# Mutating a minibinder against a DUF1838 protein

The target is a DUF1838 domain-containing protein from Gammaproteobacteria.

Target sequence: MNNPMKTRRWLCRALATAAASPLLPALGEAARIHRTLDLAAPQDALTAMIKMRGSLLAEDVPHWYYGTIYAVLPGQAPLPMVNFEGSEIDYYERQSDGSYHGYAATASFFRDTGTGRLIDTFDNPITGERNEVRPNTISVRAHYIYTINGYKRSDDSRSIDETASIADRLHWREINDDIWMTTRRAYPKGVTMGEHQLIRGSLAELHNPDTVKVYTTAAPTFIAPWLGWMNMSDHPGHTVWAGPAKKLDRVEDYPRELLALMEKHFPEKLTAKPQ

Starting binder: SEIEKKLEEIKEIEDTDEFLELAAEILEDVYELLSDNPDVAEKYSGGDYTTEEVLLVDKAFNLLSQLFYKHGFDQQEFIDFIIFIWSLFSSLFS

This is the structural model for those sequences.
């Protein structure tokens, strides 16, 4: 027998959920969105890219990521090896000439694919050996220069081609109220190692001149040699890393265990702003 | 090959600065091999391990990854090193 108070409470929860849903305001917005950025124009493309990846304000922007590392051996289906979970902090600082200097601090921790528990050893099914596992990090010196003509690492001796446009390096696709930005980072000469980033955000949020960052999710794919701790140099093949990522407001929004691991092992990697 | 000789030599290097110098030389040689031989680059990216040059390229990346780890670097530091060395000879990646 239905209780009228239970029915009313359900309606209140449904209305609150619908009212709080970010999708309801967006259902018709693609047709009515005021386009304040021209993504074919270099300066607007640069601004949009910074909003998608980080923030127009000089502030640390955390990204949570999680996924699986697969071993890809010749003639074999990809084999899941370990899971990874990590933190990337991105920081962009606008220069007087309109360029941005970008800084990144990243650390990953490895987990058993079956239990999801953090590991410091791995029983390698390909070699039959027990590996010692270390977290995967990058230097706080990861420093990129982004201009209207393109981007490079700061330690790259080559100059950015001043006749090029960064807009030609970024690929945008719209579907309804979503915008997708795709970037690739690949080694030259057809080498398969690299990164493919697929980043999704709100189209309205991107074009809103009052927002300094878009709240995005992503699906990065990374192709790389065997992890050094796998001791697989006698085996042809490579790794593929795949899984979701999410831009967050602050590091306290990380899963509690990840934040604790970062604080314990890499507290300096919870900021990217240069000292 | 010169790459094969350097890959055997680099296994024995304990000093990290000497290691990084030879690793850079090996990566330069791999860049030149791939630049001079587009068919090797295509086969490597397609997983076609039927030729010795493809196996040599594969070994170079995987052995260097393993040795970088033994010298106290992680995977991202190795990837950044490749990008740095190769940027001296090519356009940046997208």
């Amino acid at each position: 027998m239905n209780n009228p108070m239970k029915t009313r409470r359900w309606l209140c929860r449904a209305l609150a959920t619908a009212a709080a849903s970010p999708l309801l305001p967006a259902l018709g917005e693609a047709a009515r969105i005021h386009r304040t950025l021209d993504l074919a124009a270099p300066q607007d493309a640069l601004t949009a890219m910074i909003k998608m990846r980080g923030s127009l304000l000089a502030e640390d922007v955390p990204h949570w990521y999680y996924g699986t590392i697969y071993a890809v051996l010749p003639g074999q289906a990809p084999l899941p090896m370990v899971n990874f979970e990590g933190s990337e902090i991105d920081y962009y600082e606008r220069q007087s000439d309109g360029s941005y200097h970008g800084y990144a601090a990243t650390a990953s921790f490895f987990r058993d694919t079956g239990t999801g528990r953090l590991i410091d050893t791995f029983d390698n099914p390909i070699t039959g050996e027990r590996n010692e596992v270390r977290p995967n990090t990058i230097s706080v010196r990861a420093h990129y220069i982004y201009t209207i003509n393109g981007y490079k690492r700061s330690d790259d001796s080559r100059s950015i081609d001043e006749t090029a446009s960064i807009a030609d390096r970024l690929h945008w696709r719209e579907i309804n109220d979503d915008i997708w930005m795709t970037t690739r980072r690949a080694y030259p000469k057809g080498v398969t190692m690299g990164e493919h980033q697929l980043i999704r955000g709100s189209l309205a949020e991107l074009h809103n001149p009052d927002t300094v960052k878009v709240y995005t999710t992503a699906a990065p794919t990374f192709i790389a040699p065997w992890l050094g701790w796998m001791n697989m140099s006698d085996h042809p093949g490579h790794t593929v890393w795949a899984g979701p990522a999410k831009k967050l407001d602050r590091v306290e929004d990380y899963p509690r265990e990840l934040l604790a691991l970062m604080e314990k092992h890499f507290p300096e990697k919870l900021t990217a702003k240069p000292q | 090959s010169e790459i094969e000789k350097k890959l055997e030599e680099i296994k024995e290097i304990e000093d990290t600065d000497e290691f990084l110098e030879l690793a850079a030389e090996i990566l330069e040689d791999v860049y030149e091999l791939l630049s001079d031989n587009p068919d090797v680059a295509e086969k490597y990216s397609g997983g076609d391990y039927t030729t010795e040059e493809v196996l040599l390229v594969d070994k170079a990346f995987n052995l260097l990854s393993q040795l970088f780890y033994k010298h106290g670097f992680d995977q991202q530091e190795f990837i950044d090193f490749i990008i740095f060395i190769w940027s001296l000879f090519s356009s940046l990646f997208s």

Every structure and binding outcome here comes from computation, not from measurement.

## Candidate 1: Y49R+G72P+I79V

Y49R+G72P+I79V is predicted to reduce affinity sharply. In the starting binder, loop residue Tyr49 lies against target Pro74, Pro236 and Gly237, Gly72 grazes target Arg134, and Ile79 in helix 5 meets target Tyr187 and Phe222. The variant has no reliable placement, so lost packing and a proline-strained loop are only possibilities.

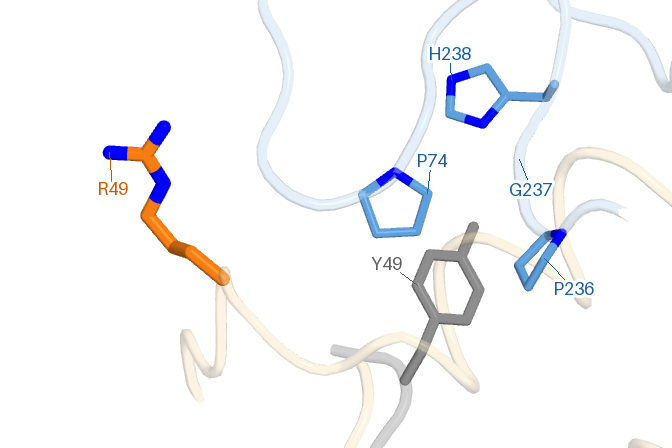
Y49R on the earlier pose near target Pro74, Pro236 and Gly237, with the old side chain gray, the new one orange and target residues blue. Only one of the repeated predictions is pictured each time, with dashes for its possible hydrogen bonds; the text counts only contacts that most of the models share.

## Candidate 2: Q66S+Q75D+F93W

Swap in Q66S+Q75D+F93W and predicted binding ends up far weaker. Binder Gln66 in helix 4 hydrogen-bonds to target Ser233, and Gln75 in helix 5 to the target's Pro225 backbone, while binder Phe93 has no steady partner. Shorter replacements may fail to reach these bonds, but the new complex is too uncertain to tell.

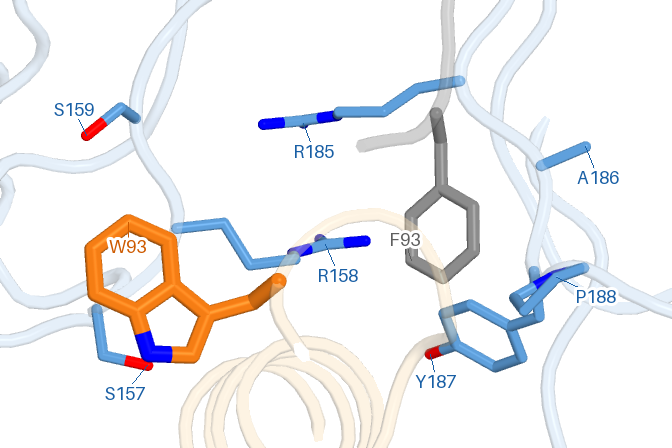
F93W on the earlier pose, near target Arg158, Tyr187 and Pro188.

## Candidate 3: F84G

With F84G, the modelled complex forms about as readily as before. Phe84 in binder helix 5 rests on target Asp155, and glycine gives up that contact. A ring beside a carboxylate apparently contributes little. The mutation is not kept.

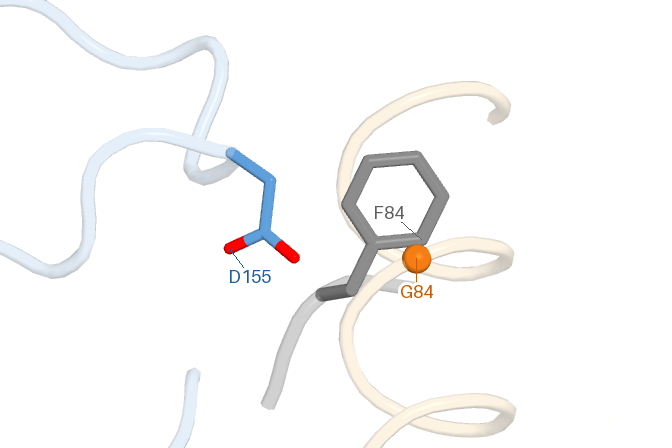
F84G beside target Asp155.

## Candidate 4: I82F+S90F+F93S

Predicted affinity for I82F+S90F+F93S is essentially unaltered. In binder helix 5, Phe82 presses on target Met193, which isoleucine only brushes. Binder position 90 trades a hydrogen bond to target Arg158 for packing against target Pro188, and position 93 still lacks a steady partner. Gains and losses may cancel, or all be small. The starting design remains the running best.

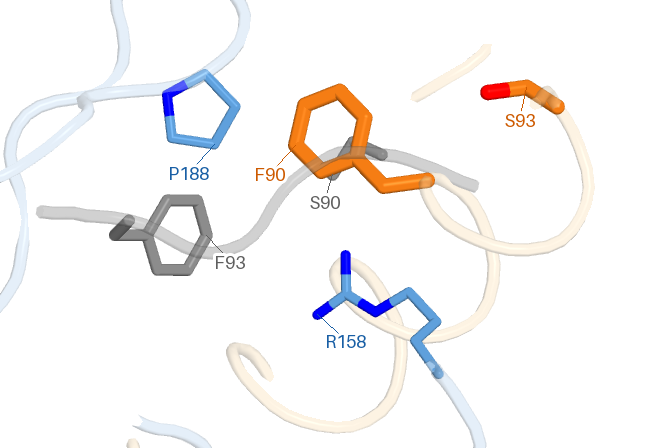
F93S and S90F near target Arg158 and Pro188, with the old binder laid onto the new pose.

## Candidate 5: N62F

Should N62F be made, recognition of the target is expected to deteriorate badly. Asn62 in binder helix 4 hydrogen-bonds to the backbone of target Trp226 and Gly237. The variant finds no convincing pose, plausibly because phenylalanine cannot make those bonds and needs more room.

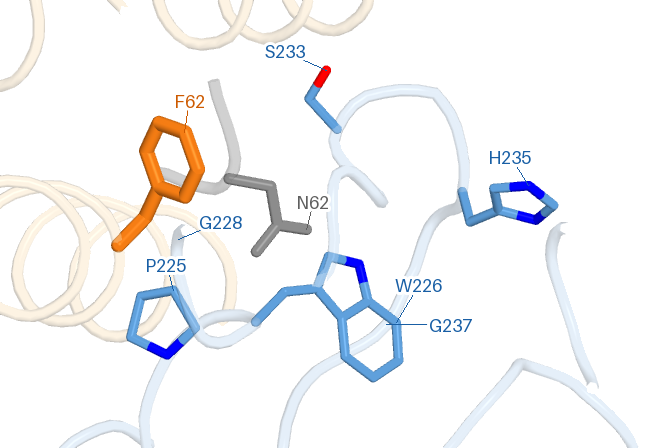
N62F on the earlier pose, near target Trp226 and Gly237.

## Candidate 6: L34H+N62L+S91M

According to the prediction, L34H+N62L+S91M binds far worse than the running best. Binder Leu34 only skims target Lys189 and Val191, as binder Ser91 does target Arg158. Suspicion therefore falls on binder position 62, where leucine roughly keeps the size but removes the amide. With combined mutations and no dependable pose, that remains an inference.

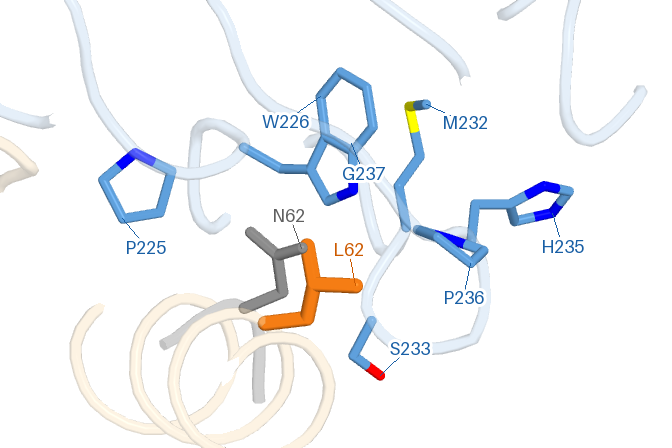
N62L on the earlier pose, near target Trp226, Pro236 and Gly237.

## Candidate 7: D58E+Y69H+F84Y

D58E+Y69H+F84Y is computed to be a strongly affinity-reducing change. In binder helix 4, Asp58 bonds to the target's Gly237 backbone, and Tyr69 lies against target Arg134, Gly228 and Trp229. The variant cannot be placed with confidence. Since binder position 84 tolerates glycine, the longer acid or the smaller ring seems the likelier cause.

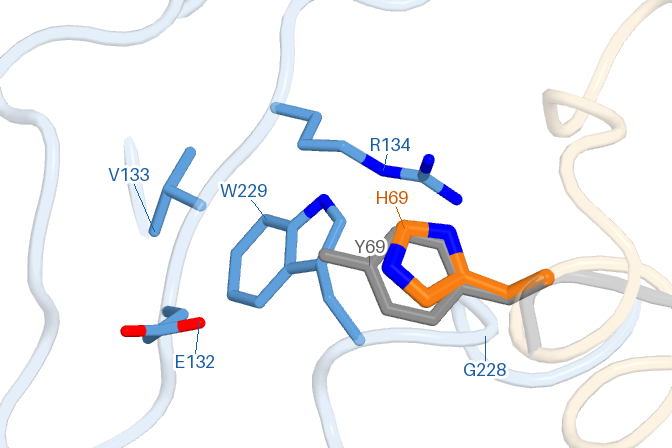
Y69H on the earlier pose, near target Arg134, Gly228 and Trp229.

## Candidate 8: S65Y

Swap in S65Y and the design becomes a much weaker binder in the model. Ser65 in binder helix 4 sits close enough to hydrogen-bond to the target's Trp226 backbone. No trustworthy pose emerges with tyrosine, whose ring probably cannot fit so near the target's main chain.

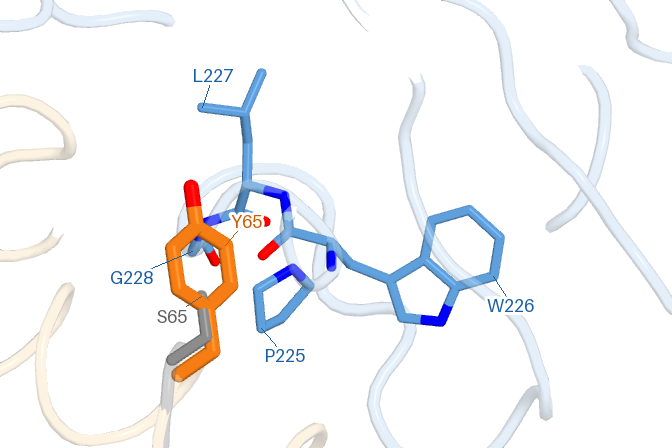
S65Y on the earlier pose, beside target Pro225 through Gly228.

## Candidate 9: W86Y

With W86Y, the complex is predicted to form more readily. Trp86 in binder helix 5 touches target Tyr187, Pro188 and Val191, whereas tyrosine keeps only Pro188. Elsewhere, binder Tyr44 gains packing against target Gly190 and Thr192, and the backbone of binder Ser87 bonds to target Ser157, though binder Tyr31 leaves target Lys189. The smaller ring may let its neighbours settle closer. W86Y is carried forward in the running best.

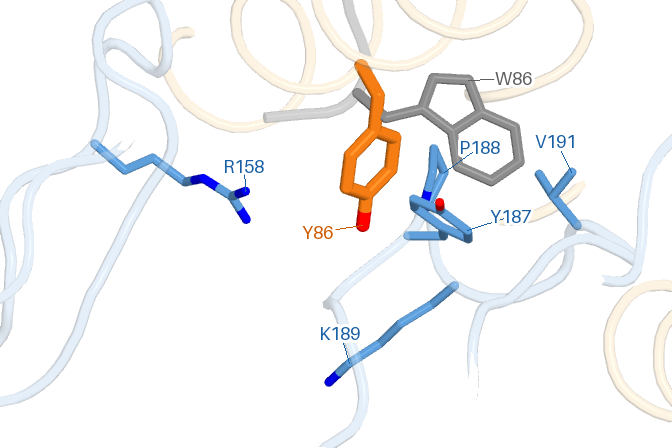
W86Y beside target Tyr187, Pro188 and Val191.

## Candidate 10: D80T

Predicted affinity for D80T is compromised. Asp80 in binder helix 5 forms a salt bridge with target Arg153, which neutral threonine hardly reaches. Binder Ser87 also loses its contacts with target Asp156 and Ser157, suggesting that the charge pair steadies this stretch of helix.

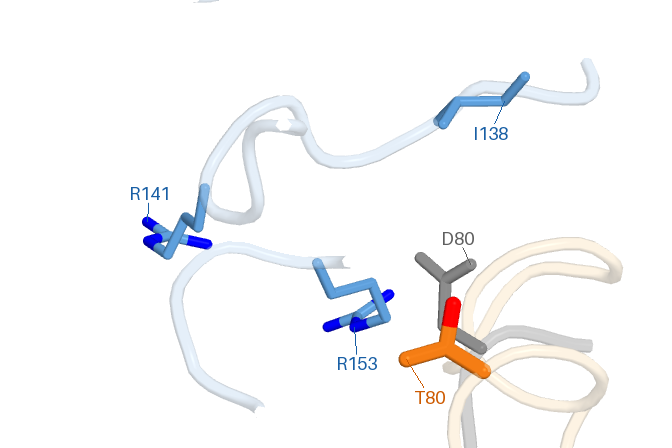
D80T near target Ile138, Arg141 and Arg153.

## Candidate 11: D58W

Make D58W, and modelled recognition of the target deteriorates severely. Binder Asp58 tucks against target Pro236 while bonding to the Gly237 backbone beside it. An indole is probably too large for that arrangement, although the variant gives no reliable pose to inspect.

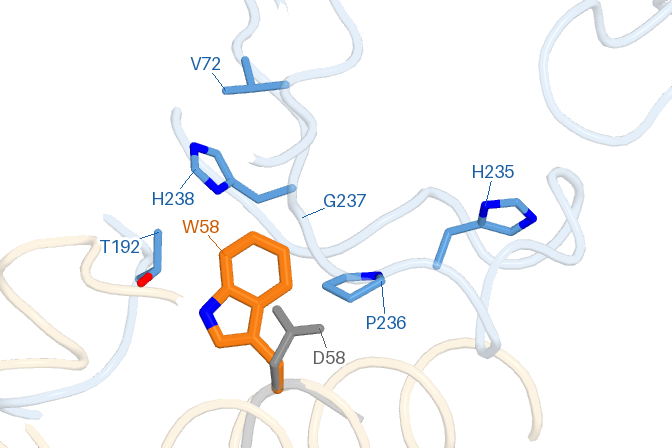
D58W on the earlier pose, beside target His235 through His238.

## Candidate 12: Y49K

The Y49K variant is predicted to bind worse than the running best. Lysine in this binder loop still reaches target Pro74, Pro236 and Gly237, so the local contacts do not explain the drop. A flexible, charged chain may cover prolines less well than a flat ring. Farther off, binder Asp74 loses a hydrogen bond to the target's Ile138 backbone.

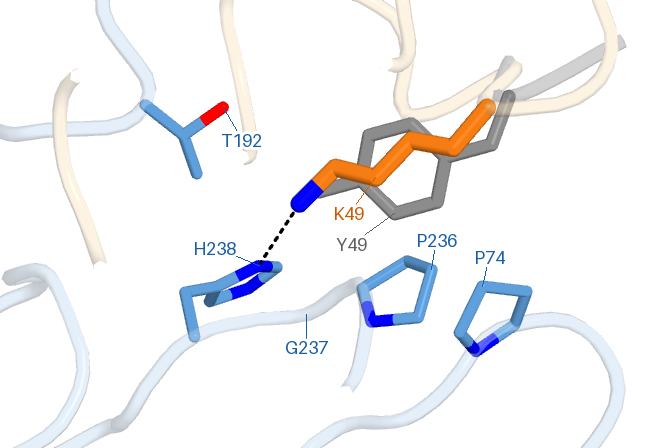
Y49K against target Pro74, Pro236 and Gly237.

## Candidate 13: D58E

On its own, D58E greatly reduces computed affinity. Glutamate retains both the packing against target Pro236 and the bond to the target's Gly237 backbone. However, binder Leu55 comes off Pro236, while binder Gln66 gains packing against target Ser233. The extra methylene may nudge helix 4 out of position, though these modest shifts hardly explain so large a loss. This mutation could by itself account for candidate 7.

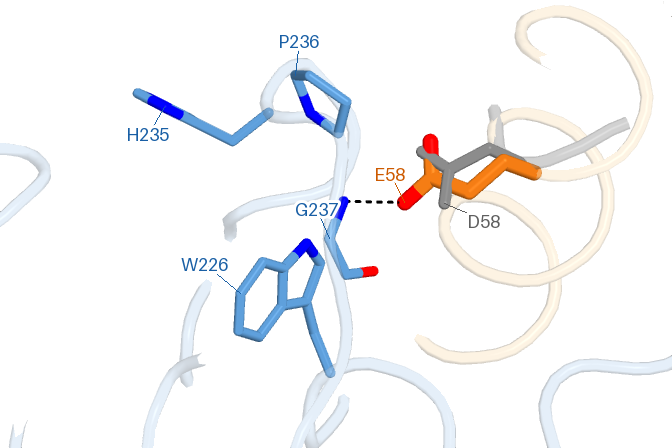
D58E beside target Pro236 and Gly237.

## Candidate 14: Q66F+F78E+S90E

Introduce Q66F+F78E+S90E and expected binding is far weaker. On the binder, this removes the Gln66 amide that bonds to target Ser233 and puts a charge where Phe78 meets target Pro225. Either could be costly, whereas binder Ser90 only grazes target Arg158. No credible pose is available to separate the effects.

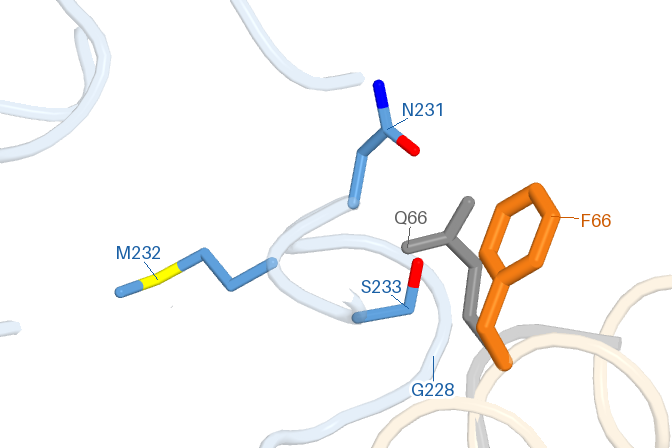
Q66F near target Asn231 and Ser233.

## Candidate 15: S90A

With S90A, the predicted complex forms about as readily as that of the running best. Serine and alanine alike only brush target Arg158, so the hydroxyl appears dispensable. Binder Tyr31 and Ser35 pick up target Lys189, and binder Asp74 loses its bond to the target's Ile138 backbone. The mutation is not carried forward.

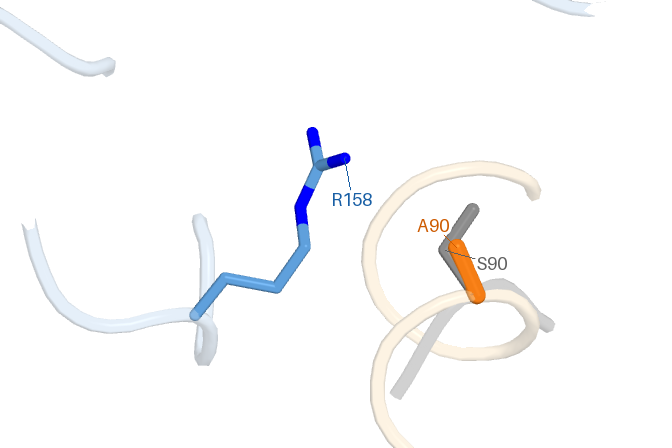
S90A beside target Arg158.

## Candidate 16: L63F+I82V+L88V

Modelled affinity for L63F+I82V+L88V is heavily compromised. In the running best, binder Leu63 rests on target Ser233, binder Ile82 meets target Met193, and binder Leu88 skims target Ser157. Crowding at position 63 or thinner packing at 82 could be responsible, but the variant's placement is uncertain and no mutation is isolated.

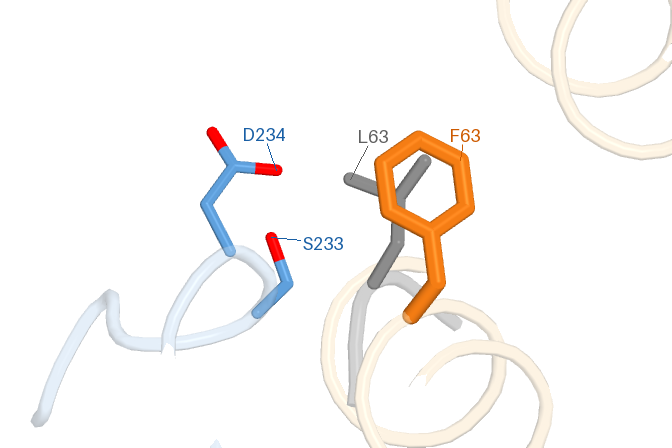
L63F near target Ser233 and Asp234.

## Candidate 17: D58N+Q75H+Q76M

Should D58N+Q75H+Q76M be made, recognition of the target is predicted to improve. Binder Asn58 is about the size of aspartate and keeps the bond to the target's Gly237 backbone, though not the packing against Pro236. Binder His75 retains target Leu227 and adds Trp241, while giving up a backbone hydrogen bond to target Asn136. Binder Met76 keeps target Ile138 and also reaches Phe222.

Elsewhere, binder Tyr44 gains a hydrogen bond to target Thr192, and binder Tyr49 and Phe61 gain packing against target His238 and Pro225, respectively. Binder Ser87 loses its bond to target Ser157. A ring and a thioether plausibly suit the nonpolar patch facing helix 5 better than the glutamines do, but no single mutation can take the credit. All three are kept.

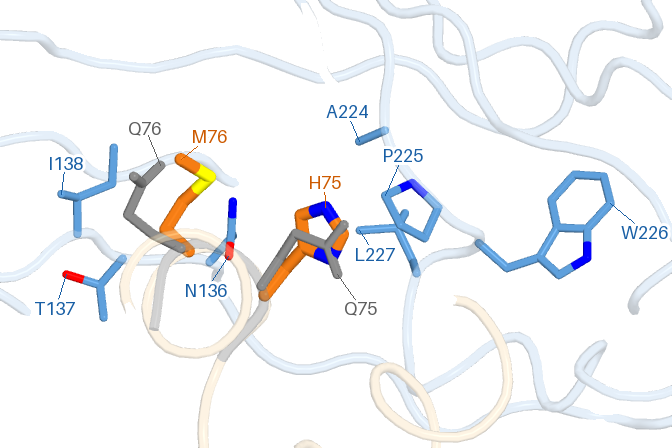
Q75H and Q76M near target Asn136, Ile138 and Leu227.

## The design with D58N+Q75H+Q76M+W86Y

Candidate 17 is the best design overall. It has a confidently modelled interface and is predicted to bind far better than the start.

Final binder: SEIEKKLEEIKEIEDTDEFLELAAEILEDVYELLSDNPDVAEKYSGGDYTTEEVLLVNKAFNLLSQLFYKHGFDHMEFIDFIIFIYSLFSSLFS

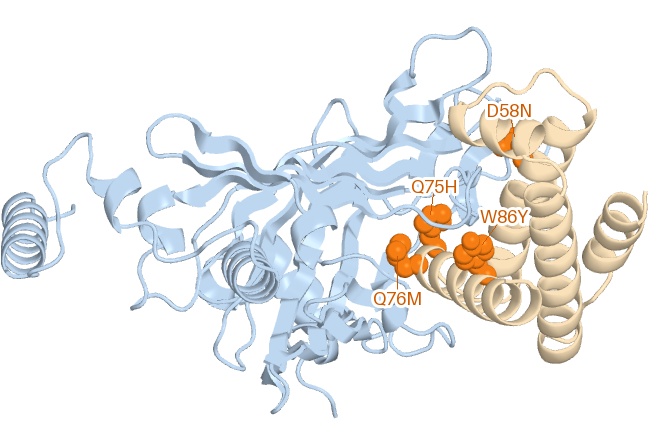
The whole complex, with the target pale blue, the binder pale orange and the side chains of D58N+Q75H+Q76M+W86Y as orange spheres.

## What this target wants from a binder

The predictions favor compact polar side chains where binder helix 4 meets the target's backbone around Trp226 and Gly237: asparagine or aspartate at 58, asparagine at 62 and serine at 65. Binder Gln66 and Tyr69 extend this surface to target Ser233 and Trp229, although neither is tested alone.

Along binder helix 5, they favor His75 and Met76, introduced together with Asn58, against target Leu227, Trp241, Ile138 and Phe222. They also favor an acid at 80 for target Arg153, and tyrosine over tryptophan at 86 beside target Pro188. At binder loop position 49, tyrosine suits the target's prolines better than lysine does. Binder positions 84, 90 and 93 look more forgiving.

The binder changes to avoid, by these predictions, are extra length at 58, hydrophobic replacements at 62, bulk at 65, and loss of the ring at 49 or the charge at 80. Near the target's backbone, even a step as conservative as aspartate to glutamate can carry a large predicted cost.